The starting design is a 91-residue minibinder that lies against an acyl-CoA synthetase from Vibrio, meeting it with several loops and parts of two helices. None of the binders here has been made or tested, so every structure and every effect on binding is a prediction.

The target, which may be one domain of the full protein: MKKVITLAAALLLSTSALAATQYKDVSTNQTARYLTDAVSTQAEAEALATTFVSELEEKSNFELSQQLPTPHLRMDKRSMEVTDTELSVVTEEADDGSVNYRAVVDVDYSYKYRSSKG

The starting binder: HFAGYDDDDDDGGYGLPKSLYKILLKLLAYIDEKYDSSDAGGKKAAKEARALAISLKKAFIKYVKKNPGIWSDENIAIMLAELDELIAELA

In silico complex, binder last:
């Protein structure tokens, strides 16, 4: 029971056998990392990231499937879901010695895709 | 306006910029044609799909190098494996 990944794969295969012999639904969990433009203050970086998260949370499944990395060619757009967002701020040094800021947004998401036999 | 990505108002998909997404759409169309066509038509469609898969692989590698962090290393590997398997299958 501690090997949840193995159980999920077995369940997906069983479901495919019962529902359709040509296709299998497979669930996946993904992460994408986004960085803001470099800005002069931490507050500016955080504001850009907060706006990004707010806009992301308002997007439809279709819009999310357009933006988020989806390496599986037969993904089901209706299953796309953002499951978590995490914001942090990093610093970088400019050539003149001044400090710039970027916010980092880590986006966790999930979707299902079909394993094609074609 | 978010740095390191194509603008949010692009007509992209799969988390790809518009230019790569358009190649992917053509690839998928030729794959569908391969299955719908006679032997000769299917072979032609497979040849076109293979060329597009090679082009997409090259463009994708360039894209992820230019835009680090957007695609995780795991997802990059999955996409490359998917494309490599397709290229081999369509050979």
């Amino acid at each position: 029971m501690k090997k949840v990944i193995t159980l999920a794969a077995a369940l997906l295969l069983s479901t495919s056998a019962l529902a359709a012999t040509q296709y299998k639904d497979v669930s996946t969990n993904q992460t994408a990392r986004y960085l803001t433009d470099a800005v002069s203050t931490q507050a500016e970086a955080e504001a850009l990231a907060t706006t990004f998260v707010s806009e992301l949370e308002e997007k439809s499944n279709f819009e999310l499937s357009q933006q988020l990395p989806t390496p599986h060619l037969r993904m089901d757009k209706r299953s796309m879901e953002v499951t978590d967002t995490e914001l942090s701020v990093v610093t970088e040094e400019a050539d003149d010695g001044s400090v710039n800021y970027r916010a980092v947004v880590d986006v966790d998401y999930s979707y299902k895709y079909r394993s094609s036999k074609g | 306006h978010f740095a390191g990505y194509d603008d949010d108002d692009d007509d992209g998909g799969y988390g790809l910029p518009k230019s790569l997404y358009k190649i992917l759409l053509k690839l998928l169309a030729y794959i569908d044609e391969k299955y719908d066509s006679s032997d000769a038509g299917g072979k032609k469609a497979a040849k076109e799909a293979r060329a597009l898969a090679i082009s997409l692989k090259k463009a994708f590698i360039k894209y992820v190098k230019k835009n680090p962090g957007i695609w995780s290393d795991e997802n990059i590997a999955i996409m490359l494996a998917e494309l490599d398997e397709l290229i081999a299958e369509l050979a």

Near the binder's N-terminus, Phe2 nestles against the target's Tyr34, Leu35, Thr36 and Phe52. Further along, binder Tyr14 and Gly15 make backbone hydrogen bonds with the target stretch from Ser65 to Thr70. The binder's Trp71, Asn75, Ile78 and Met79 gather around Pro71 in a target loop. Each mutant is compared with the reference, meaning the best design up to that point.

## Histidine at position 13

How does Gly13→His affect the favourability of binding? It is predicted to go down. Gly13 sits in a binder loop, just grazing the target's Ser65 and Gln66. With histidine there, the binder cannot be placed reliably. Glycine may allow a backbone shape or a close approach that a bulky ring does not.

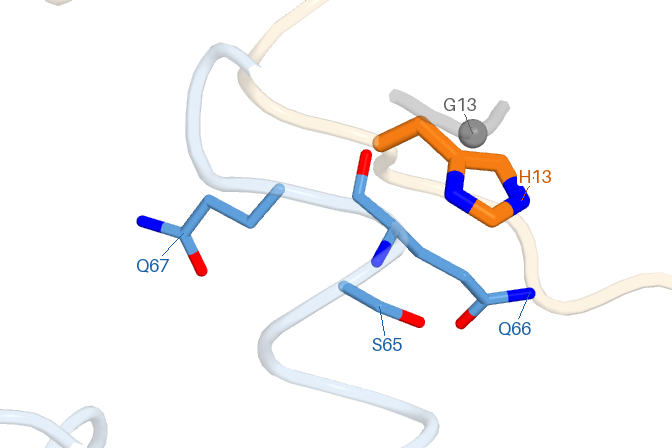
Gly13→His laid onto the reference pose, with the old residue in gray, the new side chain in orange and target Ser65, Gln66 and Gln67 in blue. Each close-up shows one of several predicted models, with close polar atoms joined by dashes; some don't hold up in repeat predictions, and the text doesn't count them.

## Valine at position 13

Does Gly13→Val make a stronger binder, a weaker one, or no difference? A weaker one, by prediction. Valine only brushes the target's Ser65, Gln66 and Lys77, and the binder shifts, bringing its Glu82 against target Leu73. Two quite different side chains have now lost to glycine, which suggests that this loop needs its small size or flexibility.

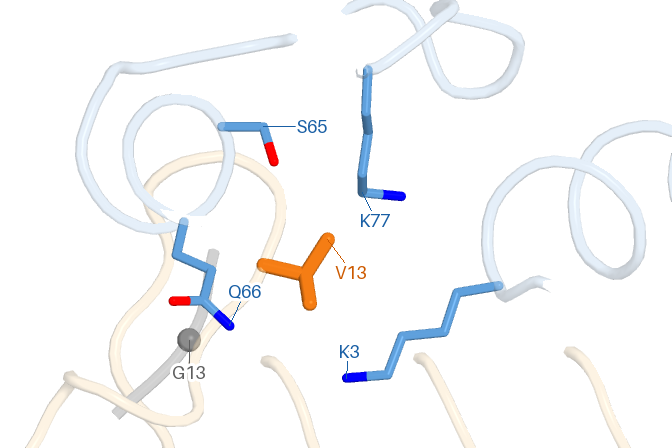
Gly13→Val with target Lys3, Ser65, Gln66 and Lys77.

## Isoleucine at position 71

Does Trp71→Ile make the binder less sticky? Yes, it is predicted to be much less sticky. From a binder loop, tryptophan covers the target's Pro69, Thr70 and Pro71, while the mutant has no dependable placement. Aromatic faces pair well with proline rings, and isoleucine, though hydrophobic, probably cannot span the same surface.

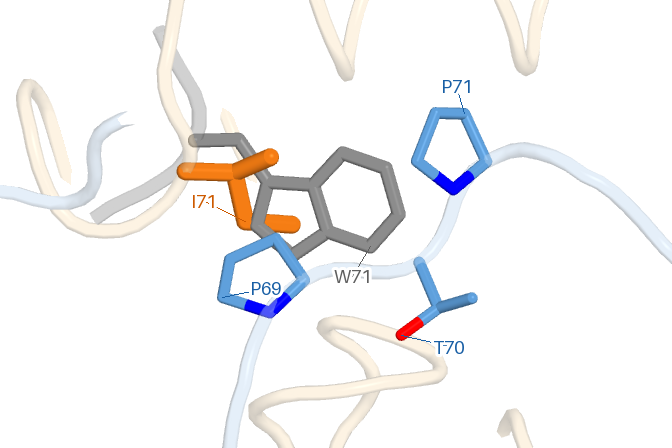
Trp71→Ile laid onto the reference pose, beside target Pro69, Thr70 and Pro71.

## Aspartate at position 82

Does Glu82→Asp undermine what the reference does well? Yes, computed binding weakens. Glu82, in the binder's third helix, makes only glancing contact with target Pro71 and His72, and the mutant's position is uncertain. The charge is unchanged, so reach or aspartate's poorer fit in helices may matter, but the contacts do not settle it.

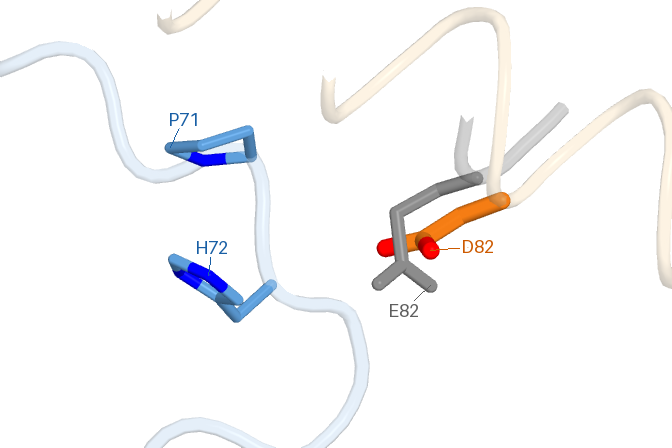
Glu82→Asp near target Pro71 and His72.

## Threonine at position 78

Does Ile78→Thr compromise recognition of the target? No, predicted recognition improves. Both side chains rest against target Pro71 and His72 from the binder's third helix, so the contacts leave the gain unexplained. A smaller, more polar residue may simply sit more comfortably beside the histidine. This mutant becomes the reference, and Thr78 is carried forward.

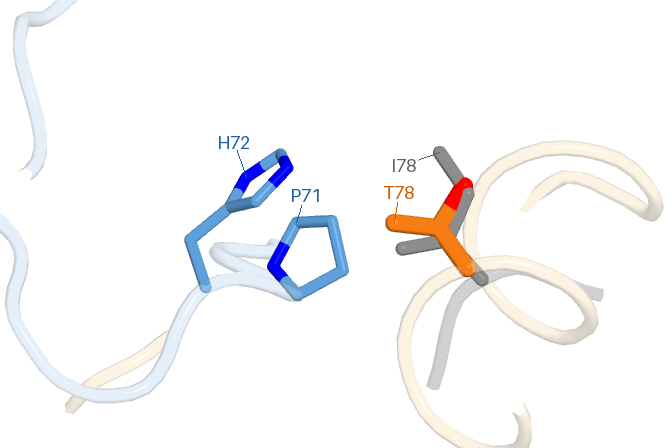
Ile78→Thr beside target Pro71 and His72.

## Positions 1 and 14 together

What does His1→Val/Tyr14→Arg do to the favourability of binding? It drops sharply in the prediction. Val1 loses the backbone hydrogen bond that His1 makes with target Asp37. Tyr14 lies against target Thr70, Leu73 and Met75 and hydrogen-bonds to the backbone of Leu73, whereas arginine engages Ser65, Gln66 and Thr70.

The binder shifts, and its Gly15 loses backbone bonds to target Gln66 and Leu68. New contacts, including a salt bridge from binder Glu89 to target Arg74, do not compensate. Losing the tyrosine is a plausible cause, but neither substitution is tried alone.

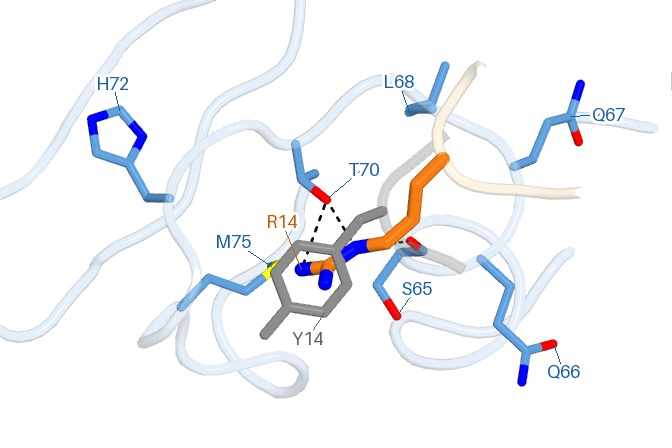
Tyr14→Arg among target residues including Ser65, Gln66, Thr70 and Met75.

## Positions 70 and 79 together

Is Ile70→Glu/Met79→Asn stronger, weaker or unchanged as a binder? It is modelled as far weaker. In the reference, the binder's loop residue Ile70 leans on target Tyr34 and Pro69, and Met79 in the third helix meets target Pro71 and Leu73. The mutant finds no convincing arrangement. Polar replacements probably suit these nonpolar surfaces poorly, though the blame cannot be divided between them.

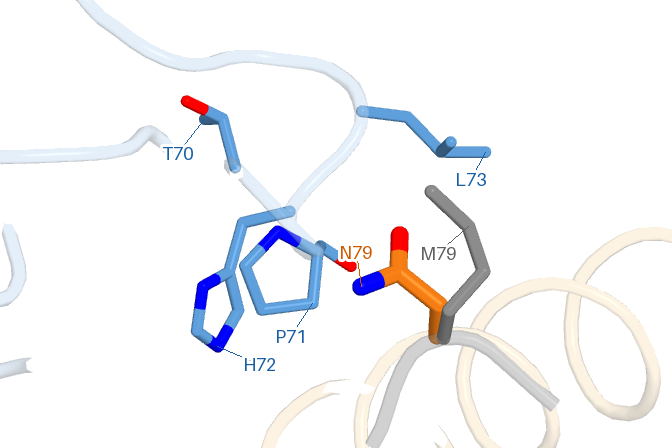
Met79→Asn laid onto the reference pose, with target Thr70, Pro71, His72 and Leu73.

## Aspartate at position 4

Is the binder less sticky with Gly4→Asp? No, it is expected to be about equally sticky. Neither residue makes lasting contact with the target from this N-terminal loop position. Binder His1 loses its backbone bond to target Asp37, and binder Tyr5 leaves target Gln67, at no evident cost. The reference keeps Gly4.

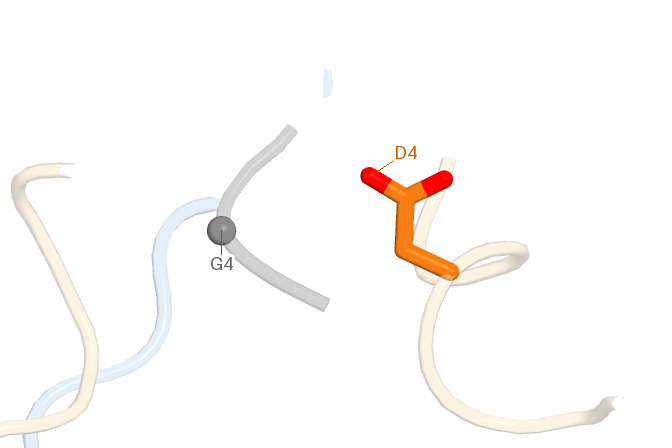
Gly4→Asp with the old binder laid onto the new pose, and no target residue near enough to draw.

## Glutamate at position 27

Does Leu27→Glu erode the reference's hold on the target? No, it is predicted to keep pace. Leu27, in the binder's first helix, only skims target Leu73, and glutamate has no regular partner. Binder Tyr5 also slips off target Tyr34 and Gln67. These contacts seem peripheral, but with nothing gained, the substitution is left behind.

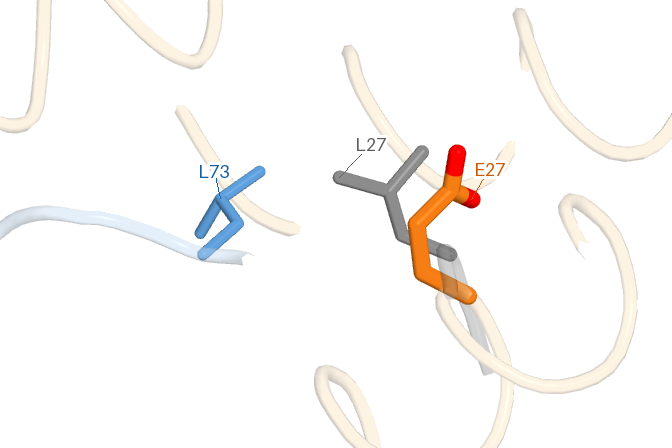
Leu27→Glu near target Leu73.

## Isoleucine at position 75

Does recognition suffer with Asn75→Ile? No, computed recognition is essentially unaffected. In the current reference, Asn75 in the third helix touches target Pro71. Isoleucine reaches target Pro69 as well, but binder Ile70 loses target Tyr34 and binder Thr78 loses target His72. The gain and losses may cancel, and the reference stands.

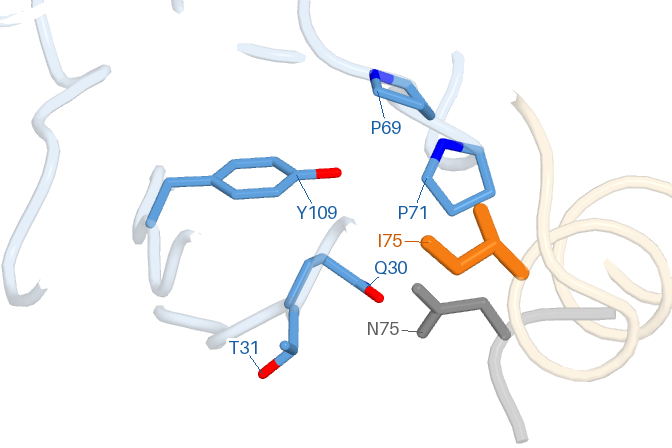
Asn75→Ile with target Gln30, Thr31, Pro69, Pro71 and Tyr109.

## Lysine at position 71

How does binding respond to Trp71→Lys? Its predicted favourability falls steeply. The indole that covers target Pro69, Thr70 and Pro71 is gone, and no trustworthy pose remains. A flexible, charged chain fares badly here just as a branched hydrophobic one does, pointing to a need for the broad, flat ring.

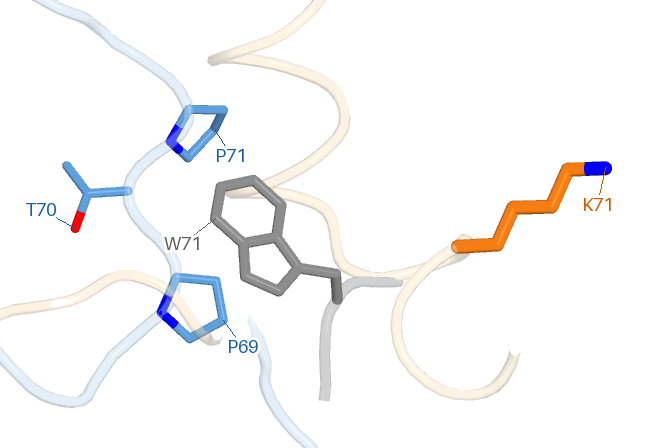
Trp71→Lys laid onto the reference pose, beside target Pro69, Thr70 and Pro71.

## Alanine at position 85

Where does Glu85→Ala belong: stronger, weaker or no change? The prediction is no real change. Glu85, in the binder's third helix, forms a salt bridge with target Lys117, while alanine makes no persistent contact. The backbone bond from binder His1 to target Asp37 goes too. Salt bridges often contribute little when water competes for both charges, which may apply here. Glu85 stays.

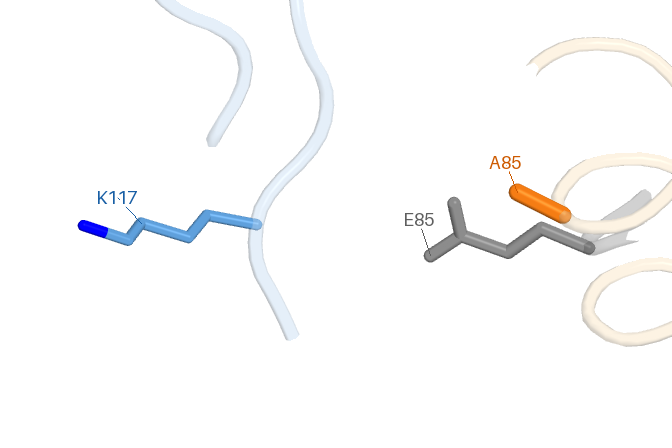
Glu85→Ala with target Lys117.

## Histidines at positions 5 and 35

Does Tyr5→His/Tyr35→His cost the binder any stickiness? No, it is modelled as about equally sticky. In the binder's N-terminal loop, Tyr5 contacts target Tyr34 and Gln67, and histidine keeps only Gln67. Binder position 35, in the first helix, does not engage the target consistently with either residue. The smaller rings appear tolerated, but neither is carried forward.

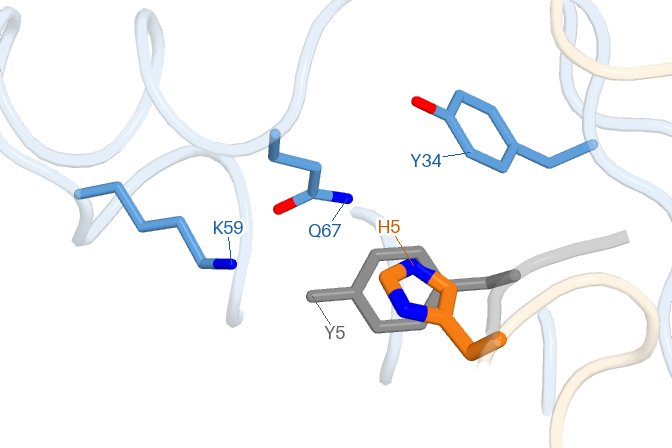
Tyr5→His with target Tyr34, Lys59 and Gln67.

## Asparagine at position 3

Does Ala3→Asn undercut the reference? No, predicted binding stays about level. This binder loop residue bonds backbone to backbone with Leu35 in a target strand, both before and after. That bond needs no side-chain atoms, which probably explains the indifference. The reference retains Ala3.

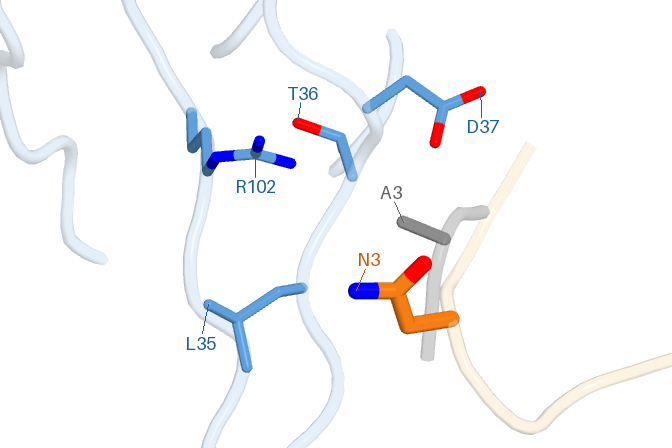
Ala3→Asn with target Leu35, Thr36, Asp37 and Arg102.

## Glutamine at position 75

Does Asn75→Gln impair recognition of the target? No, recognition is predicted to improve. Glutamine keeps the contact with target Pro71 and adds hydrogen bonds to the target's Gln30, Tyr109 and the backbone of Thr31. Its extra methylene apparently brings the amide within reach of these partners, with which isoleucine's side chain cannot hydrogen-bond. Gln75 joins Thr78 in the new reference.

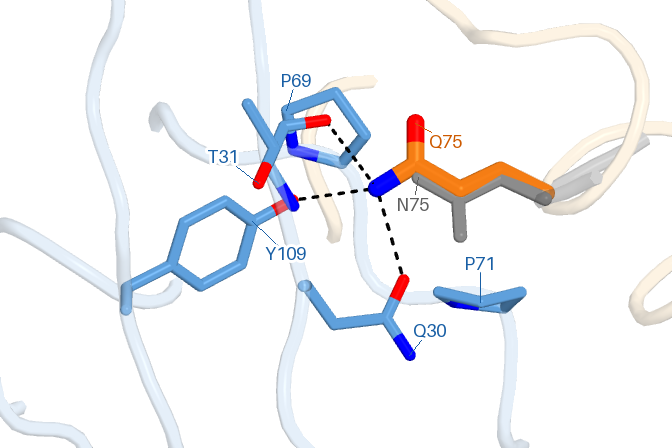
Asn75→Gln with target Gln30, Thr31, Pro69, Pro71 and Tyr109.

## Valines at positions 7 and 71

Which way does Asp7→Val/Trp71→Val move the favourability of binding? Far down, according to the prediction. Replacing Asp7 in the binder's loop removes a negative charge close to target Glu55, which might be expected to help, though Val7 finds no partner. Val71 loses tryptophan's contacts with target Pro69, Thr70 and Pro71. Binder Phe2 also leaves target Tyr34 and Leu35, and binder Tyr5 leaves target Gln67. The earlier single mutants make position 71 the likely cause, while the effect of Val7 alone is unknown.

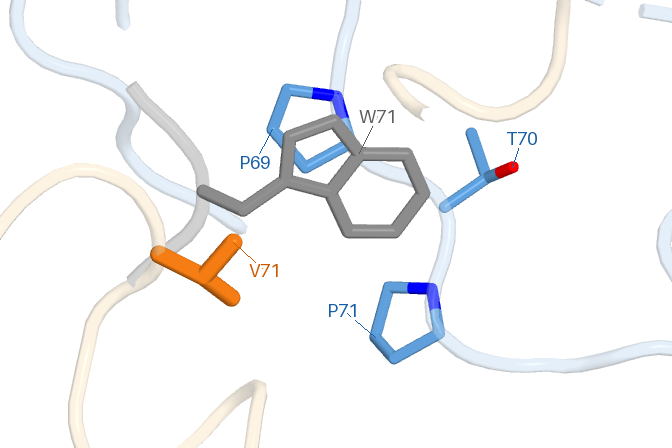
Trp71→Val beside target Pro69, Thr70 and Pro71.

## Positions 4 and 25 together

Does Gly4→Asn/Leu25→Asp give a stronger binder, a weaker one, or much the same? A stronger one is predicted. Where Gly4 has no regular partner, Asn4 hydrogen-bonds to the backbone of target Arg33 and Leu35, and binder Ala3 gains a backbone hydrogen bond to target Asp37. Position 25, in the binder's first helix, makes no sustained target contact either way.

Asparagine's amide can both donate and accept hydrogen bonds, which may be why it engages this strand when aspartate does not. Still, the substitutions arrive together, so neither earns sole credit. Both enter the reference.

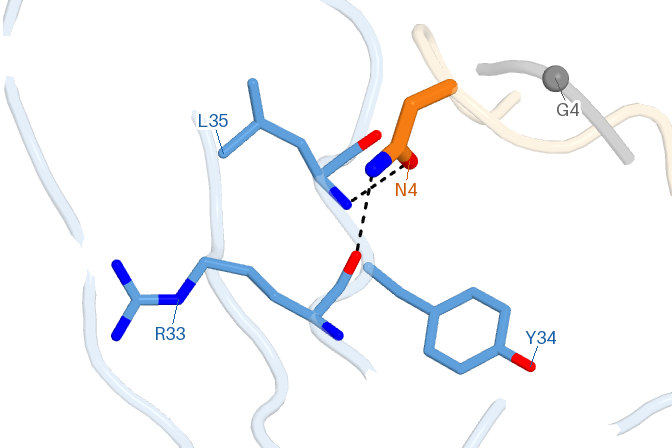
Gly4→Asn beside target Arg33, Tyr34 and Leu35.

## What this target wants

The best design overall carries Gly4→Asn/Leu25→Asp/Asn75→Gln/Ile78→Thr. It is predicted to bind far better than the starting design, with a confidently modelled interface.

Its sequence: HFANYDDDDDDGGYGLPKSLYKILDKLLAYIDEKYDSSDAGGKKAAKEARALAISLKKAFIKYVKKNPGIWSDEQIATMLAELDELIAELA

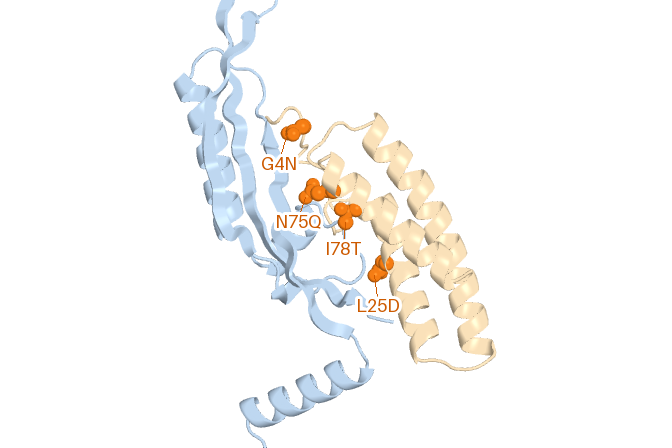
The whole final complex, with the target in pale blue, the binder in pale orange and the side chains that differ from the start as orange spheres.

The predictions favor a binder that covers the target loop from Pro69 to Leu73 with largely nonpolar surface. The clearest requirement is tryptophan at binder position 71, since every mutant lacking it fares much worse. Nearby, they favor keeping the binder's hydrophobic Ile70 and Met79 as a pair, with threonine over isoleucine at 78 and glutamate over aspartate at 82. At binder position 75 they prefer glutamine, an amide long enough to reach target Gln30 and Tyr109.

Toward the N-terminus, the favored binder keeps glycine at 13 and the backbone bonds of Tyr14 and Gly15, with the tyrosine ring against target Leu73 and Met75. Its Phe2 rests on target Tyr34 and Phe52, while its Ala3 and Asn4 hydrogen-bond along the target strand, although Asn4 is only seen in company with Asp25.

Binder positions 3, 5, 27, 35 and 85 tolerate the substitutions tried, and a salt bridge is no guarantee of better predicted binding. The changes to avoid are adding bulk at 13, removing the ring at 71, making 70 and 79 polar together, and pairing valine at 1 with arginine at 14.